Engineer: The target is an extradiol ring-cleavage dioxygenase from Actinomycetota: MSLDRFNPDLAVHRLVQELKRDRILREEFERDPAAVAERSGLSAAEVAAIRGRDFKALFELGMHPFLLGQLSRLIFGTTEGTATSAAAEALVASLRGEDAPAS

The starting antibody Fv, numbered sequentially along each chain, is: VH: QVQLVQSGAEVKKPGSSVKVSCKASGYTLSRYSMHWVRQAPGQGLEWIGYIHPRLGSIEYNQKFKDKATITADESTNTAYMELSSLRSEDTAVYYCARDEDPDDYWGQGTLVTVSS VL: DIQMTQSPSTLSASVGDRVTITCSASSSVFFLHWYQQKPGKAPKLLIYTASNLQSGVPARFSGSGSGTEFTLTISSLQPDDFATYYCHQLLFPPLTFGQGTKVEVK

Structure prediction before any mutation:
């Protein structure tokens, strides 16, 4: 069942919600996602996945797909449709097991 | 057995509001996303939004952001969607759905008719 | 927003025909589902994540594709298959549907 994969206690879920509510934190995250993830108490596995844009690893750790999609947009920044398209391509490539594009 | 049972059909006047309920049984509502989808007569499916109570996540289609309000009541295991400022173009069947792989459960639909 | 465009909008077919419906997304998607809907009924999931057959769905239904182009195939149309079919992406809100493809009796 999909519920068995989903981990509601995964710390990245909390971080995504905080980023949605806090513009200053969101701007810091866009500049250095791994640093913000680390000081926000995410696990080493979560921080490494964010640093490497390894969305498949986050999915396998139990991240909910809808928040994973939002996280991809946050990592690639809030700059316009170009960042959104890049986020979509990187997320889909990672979930398919393909190499993620360089940062 | 998982079931989603929606409230009955409504006939409303323009300018009024309606609150459609979706009672879940056979599972804990808060563990899954609950989606709302509408279908105007003879038209296709339109996604309105979802709520995931455990994650505290609510997202709306921008088209419906000022029209629909989605909530959930964990104590009654029931999701709600309220439509405000009703107009004739809001006439549609409204569905709730638990749409997370691999299980697929839909409510029976609620016809909301808006007429002068 | 990711736009989902189905082709054709309407398809006339006979029992036994091979039916192919396509879905094109405006950017890459991953969780792409196919639904069947009959008049007066809620939609029913047929295919999840592009190619996985839902439990209880006949083997004549199959899905293929990745990225932006996806296909639903009915290998030999049966009387029960006259219905409207929708594609739906479930990763990037808004979680958009295609406009639908009505499969009707020739």
């Amino acid at each position: 069942m999909s519920l068995d994969r989903f981990n509601p206690d995964l710390a990245v879920h909390r971080l995504v919600q905080e980023l949605k509510r806090d513009r200053i934190l969101r701007e810091e995250f866009e500049r250095d996602p791994a640093a913000v993830a680390e000081r926000s108490g995410l696990s080493a596995a979560e921080v490494a996945a964010i640093r490497g844009r390894d969305f498949k690893a986050l999915f396998e750790l139990g991240m909910h797909p809808f928040l994973l999609g939002q996280l991809s947009r946050l990592i690639f920044g809030t700059t316009e449709g170009t960042a959104t398209s890049a986020a979509a391509e990187a997320l889909v490539a990672s979930l398919r097991g393909e190499d993620a594009p360089a940062s | 057995q998982v079931q989603l049972v929606q409230s009955g059909a409504e006939v409303k006047k323009p300018g009024s509001s309606v609150k459609v309920s979706c009672k879940a049984s056979g599972y804990t509502l808060s563990r899954y996303s609950m989606h709302w989808v509408r279908q105007a007569p003879g038209q296709g499916l339109e996604w309105i939004g979802y709520i995931h109570p455990r994650l505290g996540s609510i997202e709306y289609n921008q088209k419906f952001k000022d029209k629909a309000t989605i909530t959930a009541d964990e104590s009654t295991n029931t999701a709600y969607m309220e439509l405000s400022s009703l107009r004739s173009e809001d006439t549609a069947v409204y569905y709730c759905a638990r749409d997370e792989d691999p299980d697929d459960y839909w409510g029976q639909g609620t016809l909301v008719t808006v007429s002068s | 927003d990711i736009q989902m465009t189905q082709s054709p909008s309407t398809l006339s077919a006979s029992v036994g025909d091979r039916v192919t419906i396509t879905c094109s997304a405006s950017s890459s998607v991953f969780f792409l589902h196919w639904y069947q809907q009959k008049p007066g009924k809620a939609p029913k999931l047929l295919i999840y994540t592009a190619s996985n057959l839902q439990s209880g769905v006949p083997a004549r239904f199959s899905g293929s594709g990745s990225g932006t182009e996806f296909t639903l195939t009915i290998s030999s149309l049966q009387p029960d298959d006259f219905a409207t079919y929708y594609c739906h992406q479930l990763l990037f809100p808004p979680l958009t549907f295609g406009q639908g493809t009505k499969v009707e009796v020739k």

Where does it sit?

Analyst: On a mostly helical surface. The heavy chain covers target Phe6, His64, Phe66 and Leu67, beside Gln17 and Lys20; the light chain reaches target Ala88 through Arg96. All structures and binding effects here are computed, not measured. Antibody residues are labelled heavy or light; the rest are the target's.

Engineer: The first candidate changes heavy Tyr32 to Lys, Ser33 to Glu, Leu55 to Glu and Asp101 to Asn. The originals meet, respectively, Leu3; Phe66; Phe6, His13, His64 and Leu67; and, faintly, Ser2.

Analyst: It ranks worse. Both new glutamates hydrogen-bond to target histidines, but probably cannot repay the lost nonpolar contact.

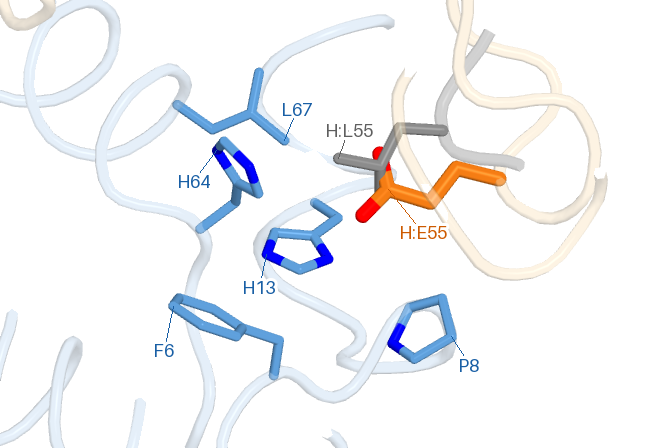
Heavy Leu55 to Glu near Phe6, His13 and Leu67, with the old side chain gray, the new orange and target residues blue. Only one of the repeated predictions is pictured each time, with dashes for its possible hydrogen bonds; only those that persist from model to model count as bonds in the text.

Engineer: What about heavy Glu100 to Ser, with light Ser28 to Leu, Val29 to Leu and Leu95 to Gln? The originals hydrogen-bond to His64, hydrogen-bond to Glu89, graze Val92 and touch Phe66, respectively.

Analyst: Computed binding drops sharply, with no reliable placement. Losing polar and nonpolar anchors together may be responsible.

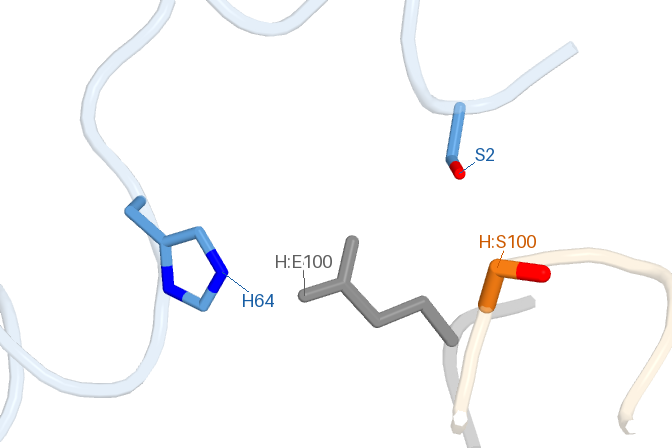
Heavy Glu100 to Ser near Ser2 and His64, overlaid on the earlier pose.

Engineer: Take light Phe30 to Thr, Leu91 to Phe, Phe92 to Leu and Leu95 to Trp. These cover the Val92 region, Pro65, the Gly69 and Ala88 region, and Phe66.

Analyst: A far poorer predicted binder, with an uncertain position. Reshaping so much hydrophobic surface plausibly spoils the fit.

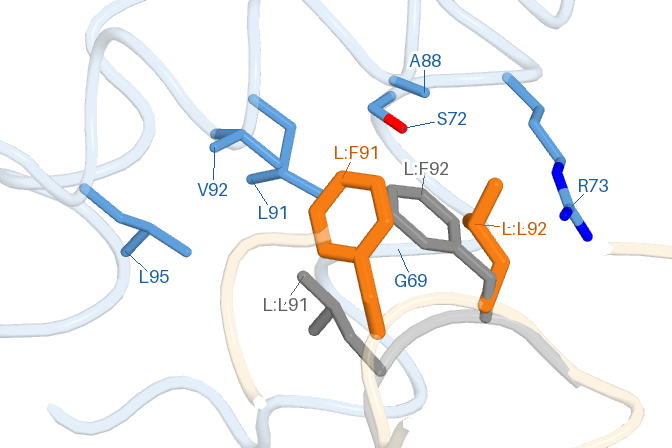
Light Leu91 to Phe and Phe92 to Leu near Gly69, Ala88 and Leu91, overlaid on the earlier pose.

Engineer: And heavy Leu55 to Phe alone, amid Phe6, His13, His64 and Leu67?

Analyst: The calculation disfavors it. The ring gains Pro8 but loses Phe6 and His64, and heavy Gly56 loses its bond to Gln17. Shape seems to matter alongside hydrophobicity.

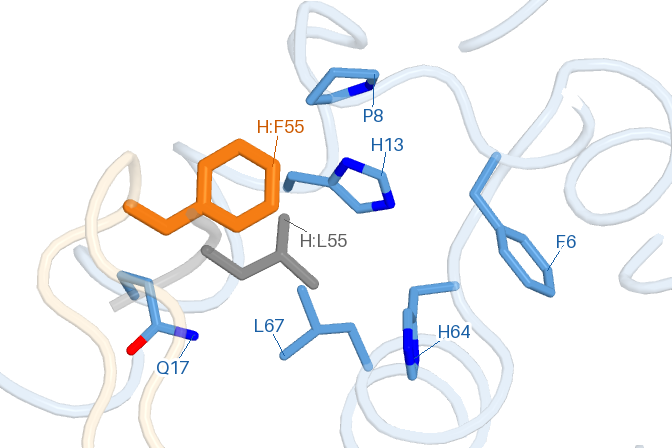
Heavy Leu55 to Phe among Phe6, Pro8, His13 and Leu67.

Engineer: Next, heavy Tyr50 to Lys and Glu100 to Ser, which contact Phe66 and His64, respectively.

Analyst: It ranks much worse, without a dependable arrangement. Placing charge beside an aromatic ring while removing a hydrogen bond could explain that.

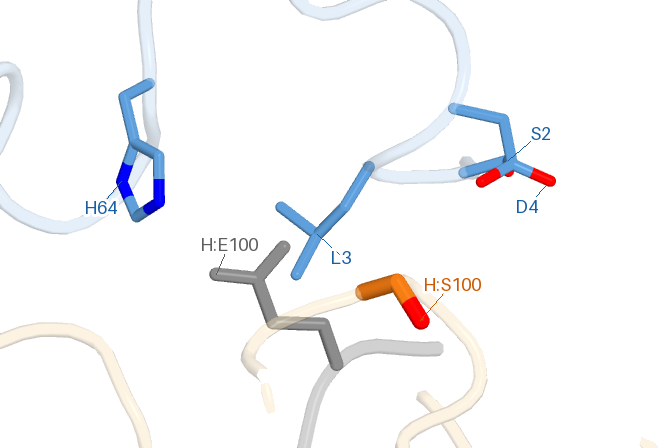
Heavy Glu100 to Ser near Leu3 and His64.

Engineer: Consider heavy Gly56 to Asp, Ser57 to Trp and Glu100 to Leu, plus light Phe30 to Trp. Heavy Gly56's backbone bonds to Gln17, Ser57 skims Lys20 and its surroundings, and Glu100 bonds to His64; light Phe30 covers Val92, Leu95 and Arg96.

Analyst: Computed binding is essentially unchanged, so the incumbent stays. Heavy Trp57 spreads across Val16, Gln17, Lys20, Leu67 and Gln70, perhaps offsetting the lost His64 bond. Light Trp30 keeps the old partners.

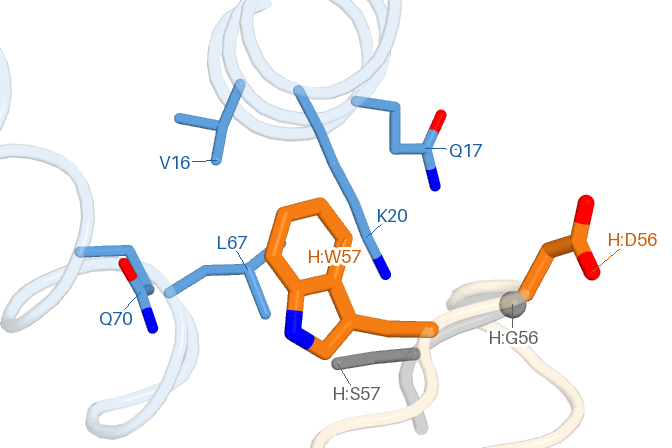
Heavy Ser57 to Trp and Gly56 to Asp near Val16, Gln17 and Lys20.

Engineer: How about heavy Leu55 to Ser and light Phe30 to Met, from the Phe6 and Val92 patches, respectively?

Analyst: This is strongly disfavored, and its placement is unresolved. Serine is probably too small and polar, though methionine may contribute.

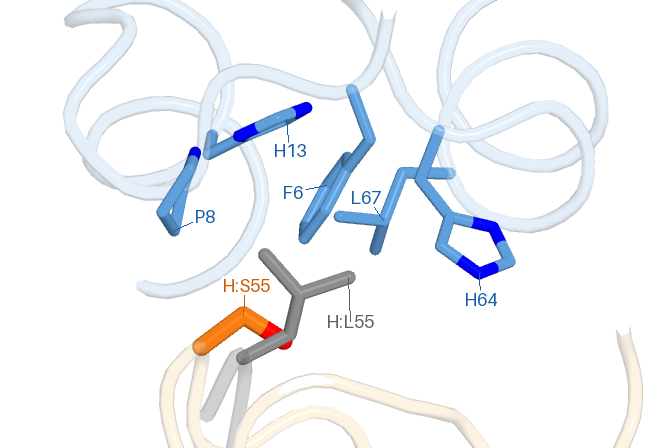
Heavy Leu55 to Ser near Phe6, His64 and Leu67.

Engineer: Light Phe30 to Arg by itself, against Val92, Leu95 and Arg96?

Analyst: Computed binding falls steeply, leaving no trustworthy geometry. Arginine likely suits neither the nonpolar residues nor the positive charge of Arg96.

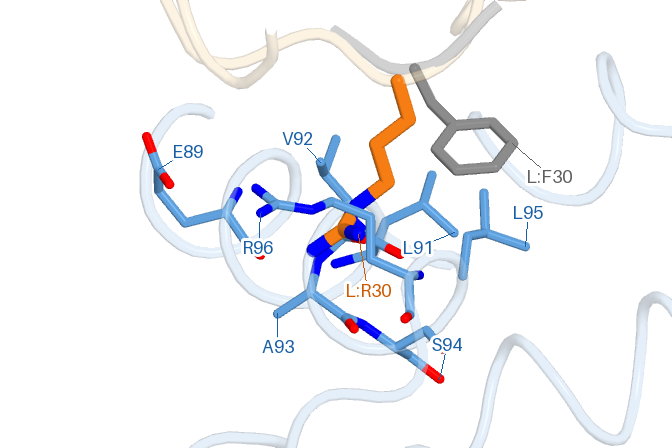
Light Phe30 to Arg near Val92, Leu95 and Arg96, overlaid on the earlier pose.

Engineer: Now heavy Gly56 to Asp and Asp103 to Ser. The glycine bonds to Gln17; the aspartate has no lasting target contact.

Analyst: It ranks better and becomes the incumbent. Heavy Asp56 keeps the backbone bond and adds a salt bridge to Arg21, while heavy Ser103 remains unengaged. Charge pairing is the likely reason, though neither replacement is isolated.

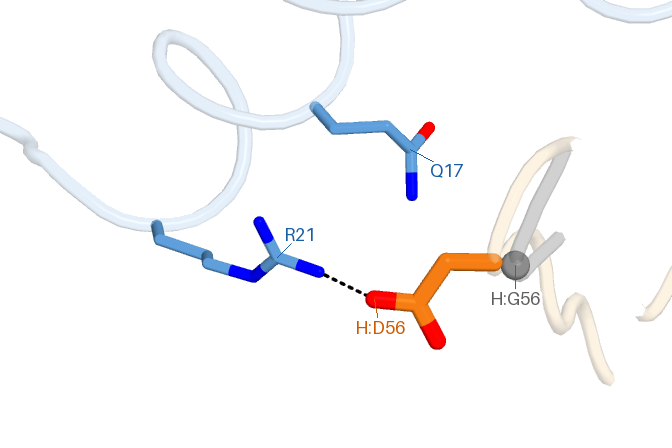
Heavy Gly56 to Asp beside Gln17 and Arg21.

Engineer: Then heavy Ser57 to Asp? The serine only brushes Gln17, Lys20, Leu67 and Gln70.

Analyst: Computed binding goes up, and this carries forward. The aspartate hydrogen-bonds to Gln17 and Gln70, touches Leu67 and forms a salt bridge with Lys20. That apparently outweighs heavy Asp56 losing its Gln17 bond.

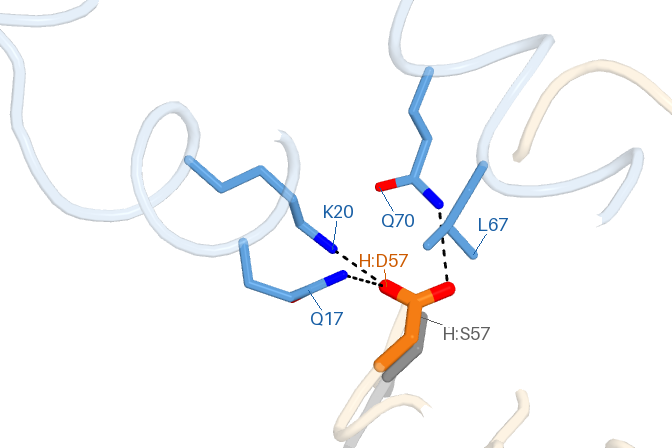
Heavy Ser57 to Asp among Gln17, Lys20, Leu67 and Gln70.

Engineer: What does heavy Leu55 to Phe do in this incumbent, where leucine also reaches Pro8?

Analyst: It makes a poorer predicted binder. Both this position and heavy His52 lose Phe6, suggesting the larger ring disturbs the local fit.

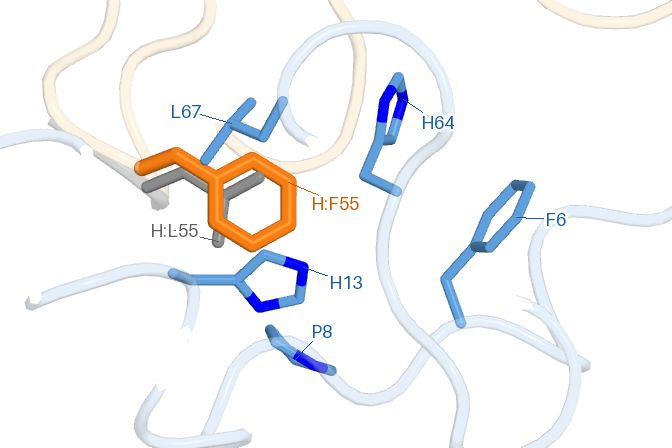
Heavy Leu55 to Phe near Phe6, Pro8 and His64.

Engineer: And light Leu90 to Phe, currently against Met1 and Phe66?

Analyst: That ranks worse. Phenylalanine retains Phe66 but loses Met1; branched leucine may fit between them better.

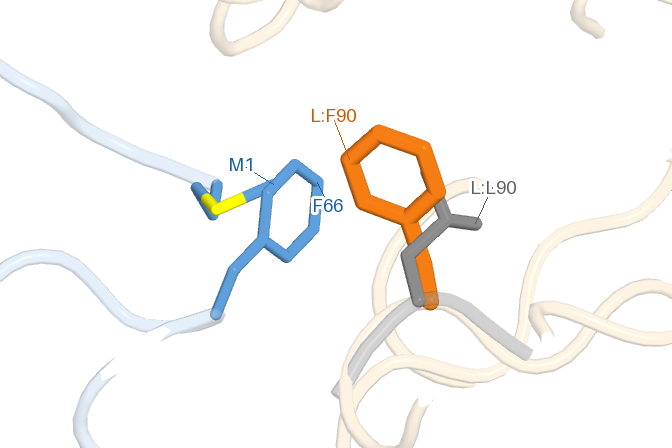
Light Leu90 to Phe beside Met1 and Phe66.

Engineer: Suppose heavy Arg31 to Met and Leu55 to His. The arginine grazes Phe6; the leucine fills the Phe6 and Leu67 patch.

Analyst: The calculation strongly disfavors them. Methionine finds Pro8, but histidine touches only His13 and Gln17, and neighboring contacts loosen. Vacating that hydrophobic patch is the likely cost.

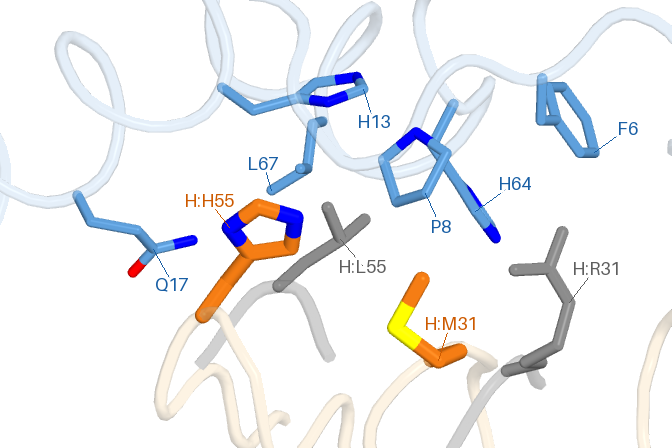
Heavy Leu55 to His and Arg31 to Met near Phe6, Pro8, His13 and Gln17.

Engineer: Take heavy Tyr32 to Leu and Glu59 to Ala, with light Ser27 to Asp and Thr49 to His. The originals respectively touch Leu3, pair with Lys20, touch Ser85 and graze Met1.

Analyst: Computed binding goes down. Light Asp27 bonds to Ser85 and light His49 to Met1's backbone. Losing heavy Glu59's salt bridge and light Ser28's bonds to Glu89 probably costs more.

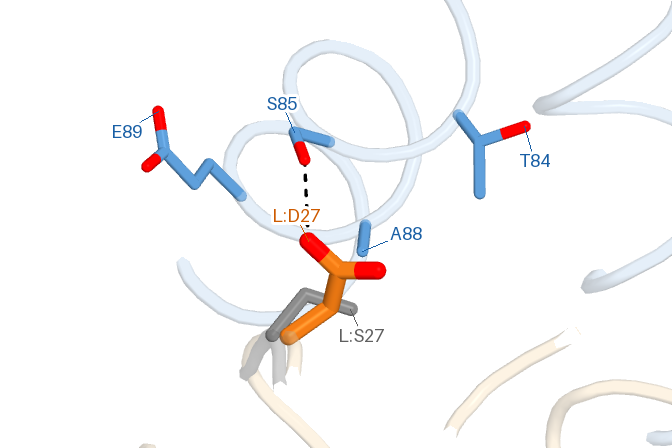
Light Ser27 to Asp near Ser85 and Glu89.

Engineer: What of heavy Tyr32 to Val and Ile58 to Asp, with light Phe31 to Thr and Phe92 to His? The heavy pair meets Leu3 and, faintly, Lys20. Light Phe31 covers Met1, Phe59 and Pro65; light Phe92 covers Gly69, Ala87, Ala88 and Leu91.

Analyst: It ranks far worse and cannot be placed reliably. Putting polar groups on both light-chain patches is a plausible cause.

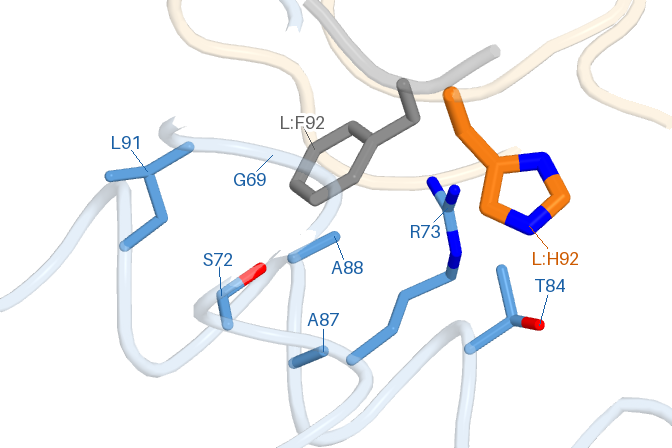
Light Phe92 to His near Gly69, Ala88 and Leu91.

Engineer: And heavy Arg54 to Tyr with light Phe30 to Val? The arginine touches Pro8 and pairs with Asp9; the phenylalanine spans Val92, Leu95 and Arg96.

Analyst: A much poorer predicted binder results. Tyrosine trades the salt bridge for a hydrogen bond, and valine reaches only Val92. Both losses may matter.

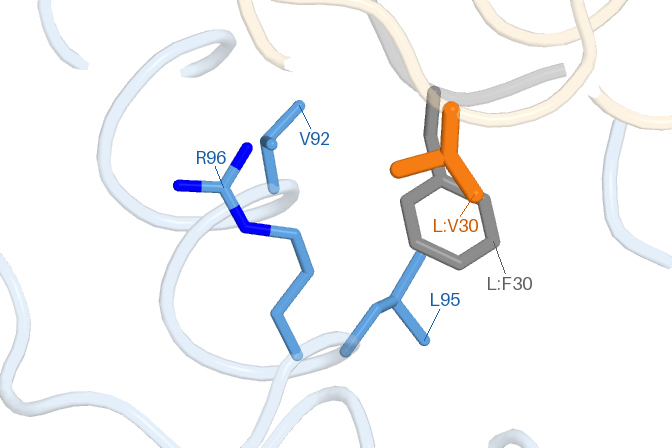
Light Phe30 to Val beside Val92, Leu95 and Arg96.

Engineer: Consider heavy Arg31 to Ser and Asp101 to Pro, with light Phe31 to Trp and Phe92 to Leu. Heavy Arg31 skims Phe6, and Asp101 bonds backbone to backbone with Met1. Light Phe31 covers Met1, Phe59 and Pro65; Phe92 lies by Gly69 and Ala88.

Analyst: The calculation favors this candidate, making it the incumbent. Serine still skims Phe6, and proline preserves the backbone bond. Light Trp31 adds target Leu95, light Leu92 meets Gly69, Arg73 and Ala88, and light Leu91 shifts toward Ala88 and Val92. Improved hydrophobic fit is plausible, but no single replacement earns the credit.

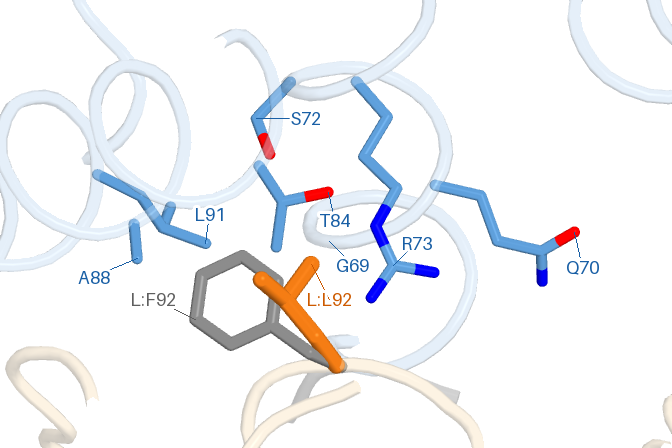
Light Phe92 to Leu among Gly69, Arg73 and Ala88.

Engineer: Which design is best overall?

Analyst: That one, a far better predicted binder than the start. It carries heavy Ser31, Asp56, Asp57, Pro101 and Ser103, with light Trp31 and Leu92: VH: QVQLVQSGAEVKKPGSSVKVSCKASGYTLSSYSMHWVRQAPGQGLEWIGYIHPRLDDIEYNQKFKDKATITADESTNTAYMELSSLRSEDTAVYYCARDEPPSDYWGQGTLVTVSS VL: DIQMTQSPSTLSASVGDRVTITCSASSSVFWLHWYQQKPGKAPKLLIYTASNLQSGVPARFSGSGSGTEFTLTISSLQPDDFATYYCHQLLLPPLTFGQGTKVEVK

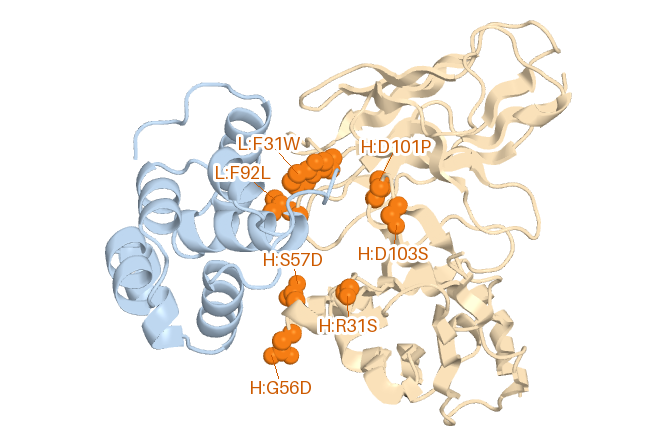
The final complex, with the target pale blue, the binder pale orange and changed side chains as orange spheres.

Engineer: So what does this target want?

Analyst: The predictions favor fitted hydrophobic patches edged with complementary charges. Heavy position 55 prefers leucine against Phe6 and Leu67, and light 90 prefers leucine over phenylalanine. Light 30 and 31 suit large aromatics, while heavy Tyr50 and light Leu95 cover Phe66.

Acidic side chains at heavy 56, 57 and 59 complement Arg21 and Lys20, with Asp57 best supported. Heavy Arg54 pairs with Asp9, heavy Glu100 bonds to His64, and light Ser28 to Glu89.

The calculations disfavor extra bulk at heavy 55 and arginine at light 30. Less certainly, since those replacements come in groups, they argue against removing the salt bridges or putting small or polar residues on the hydrophobic patches.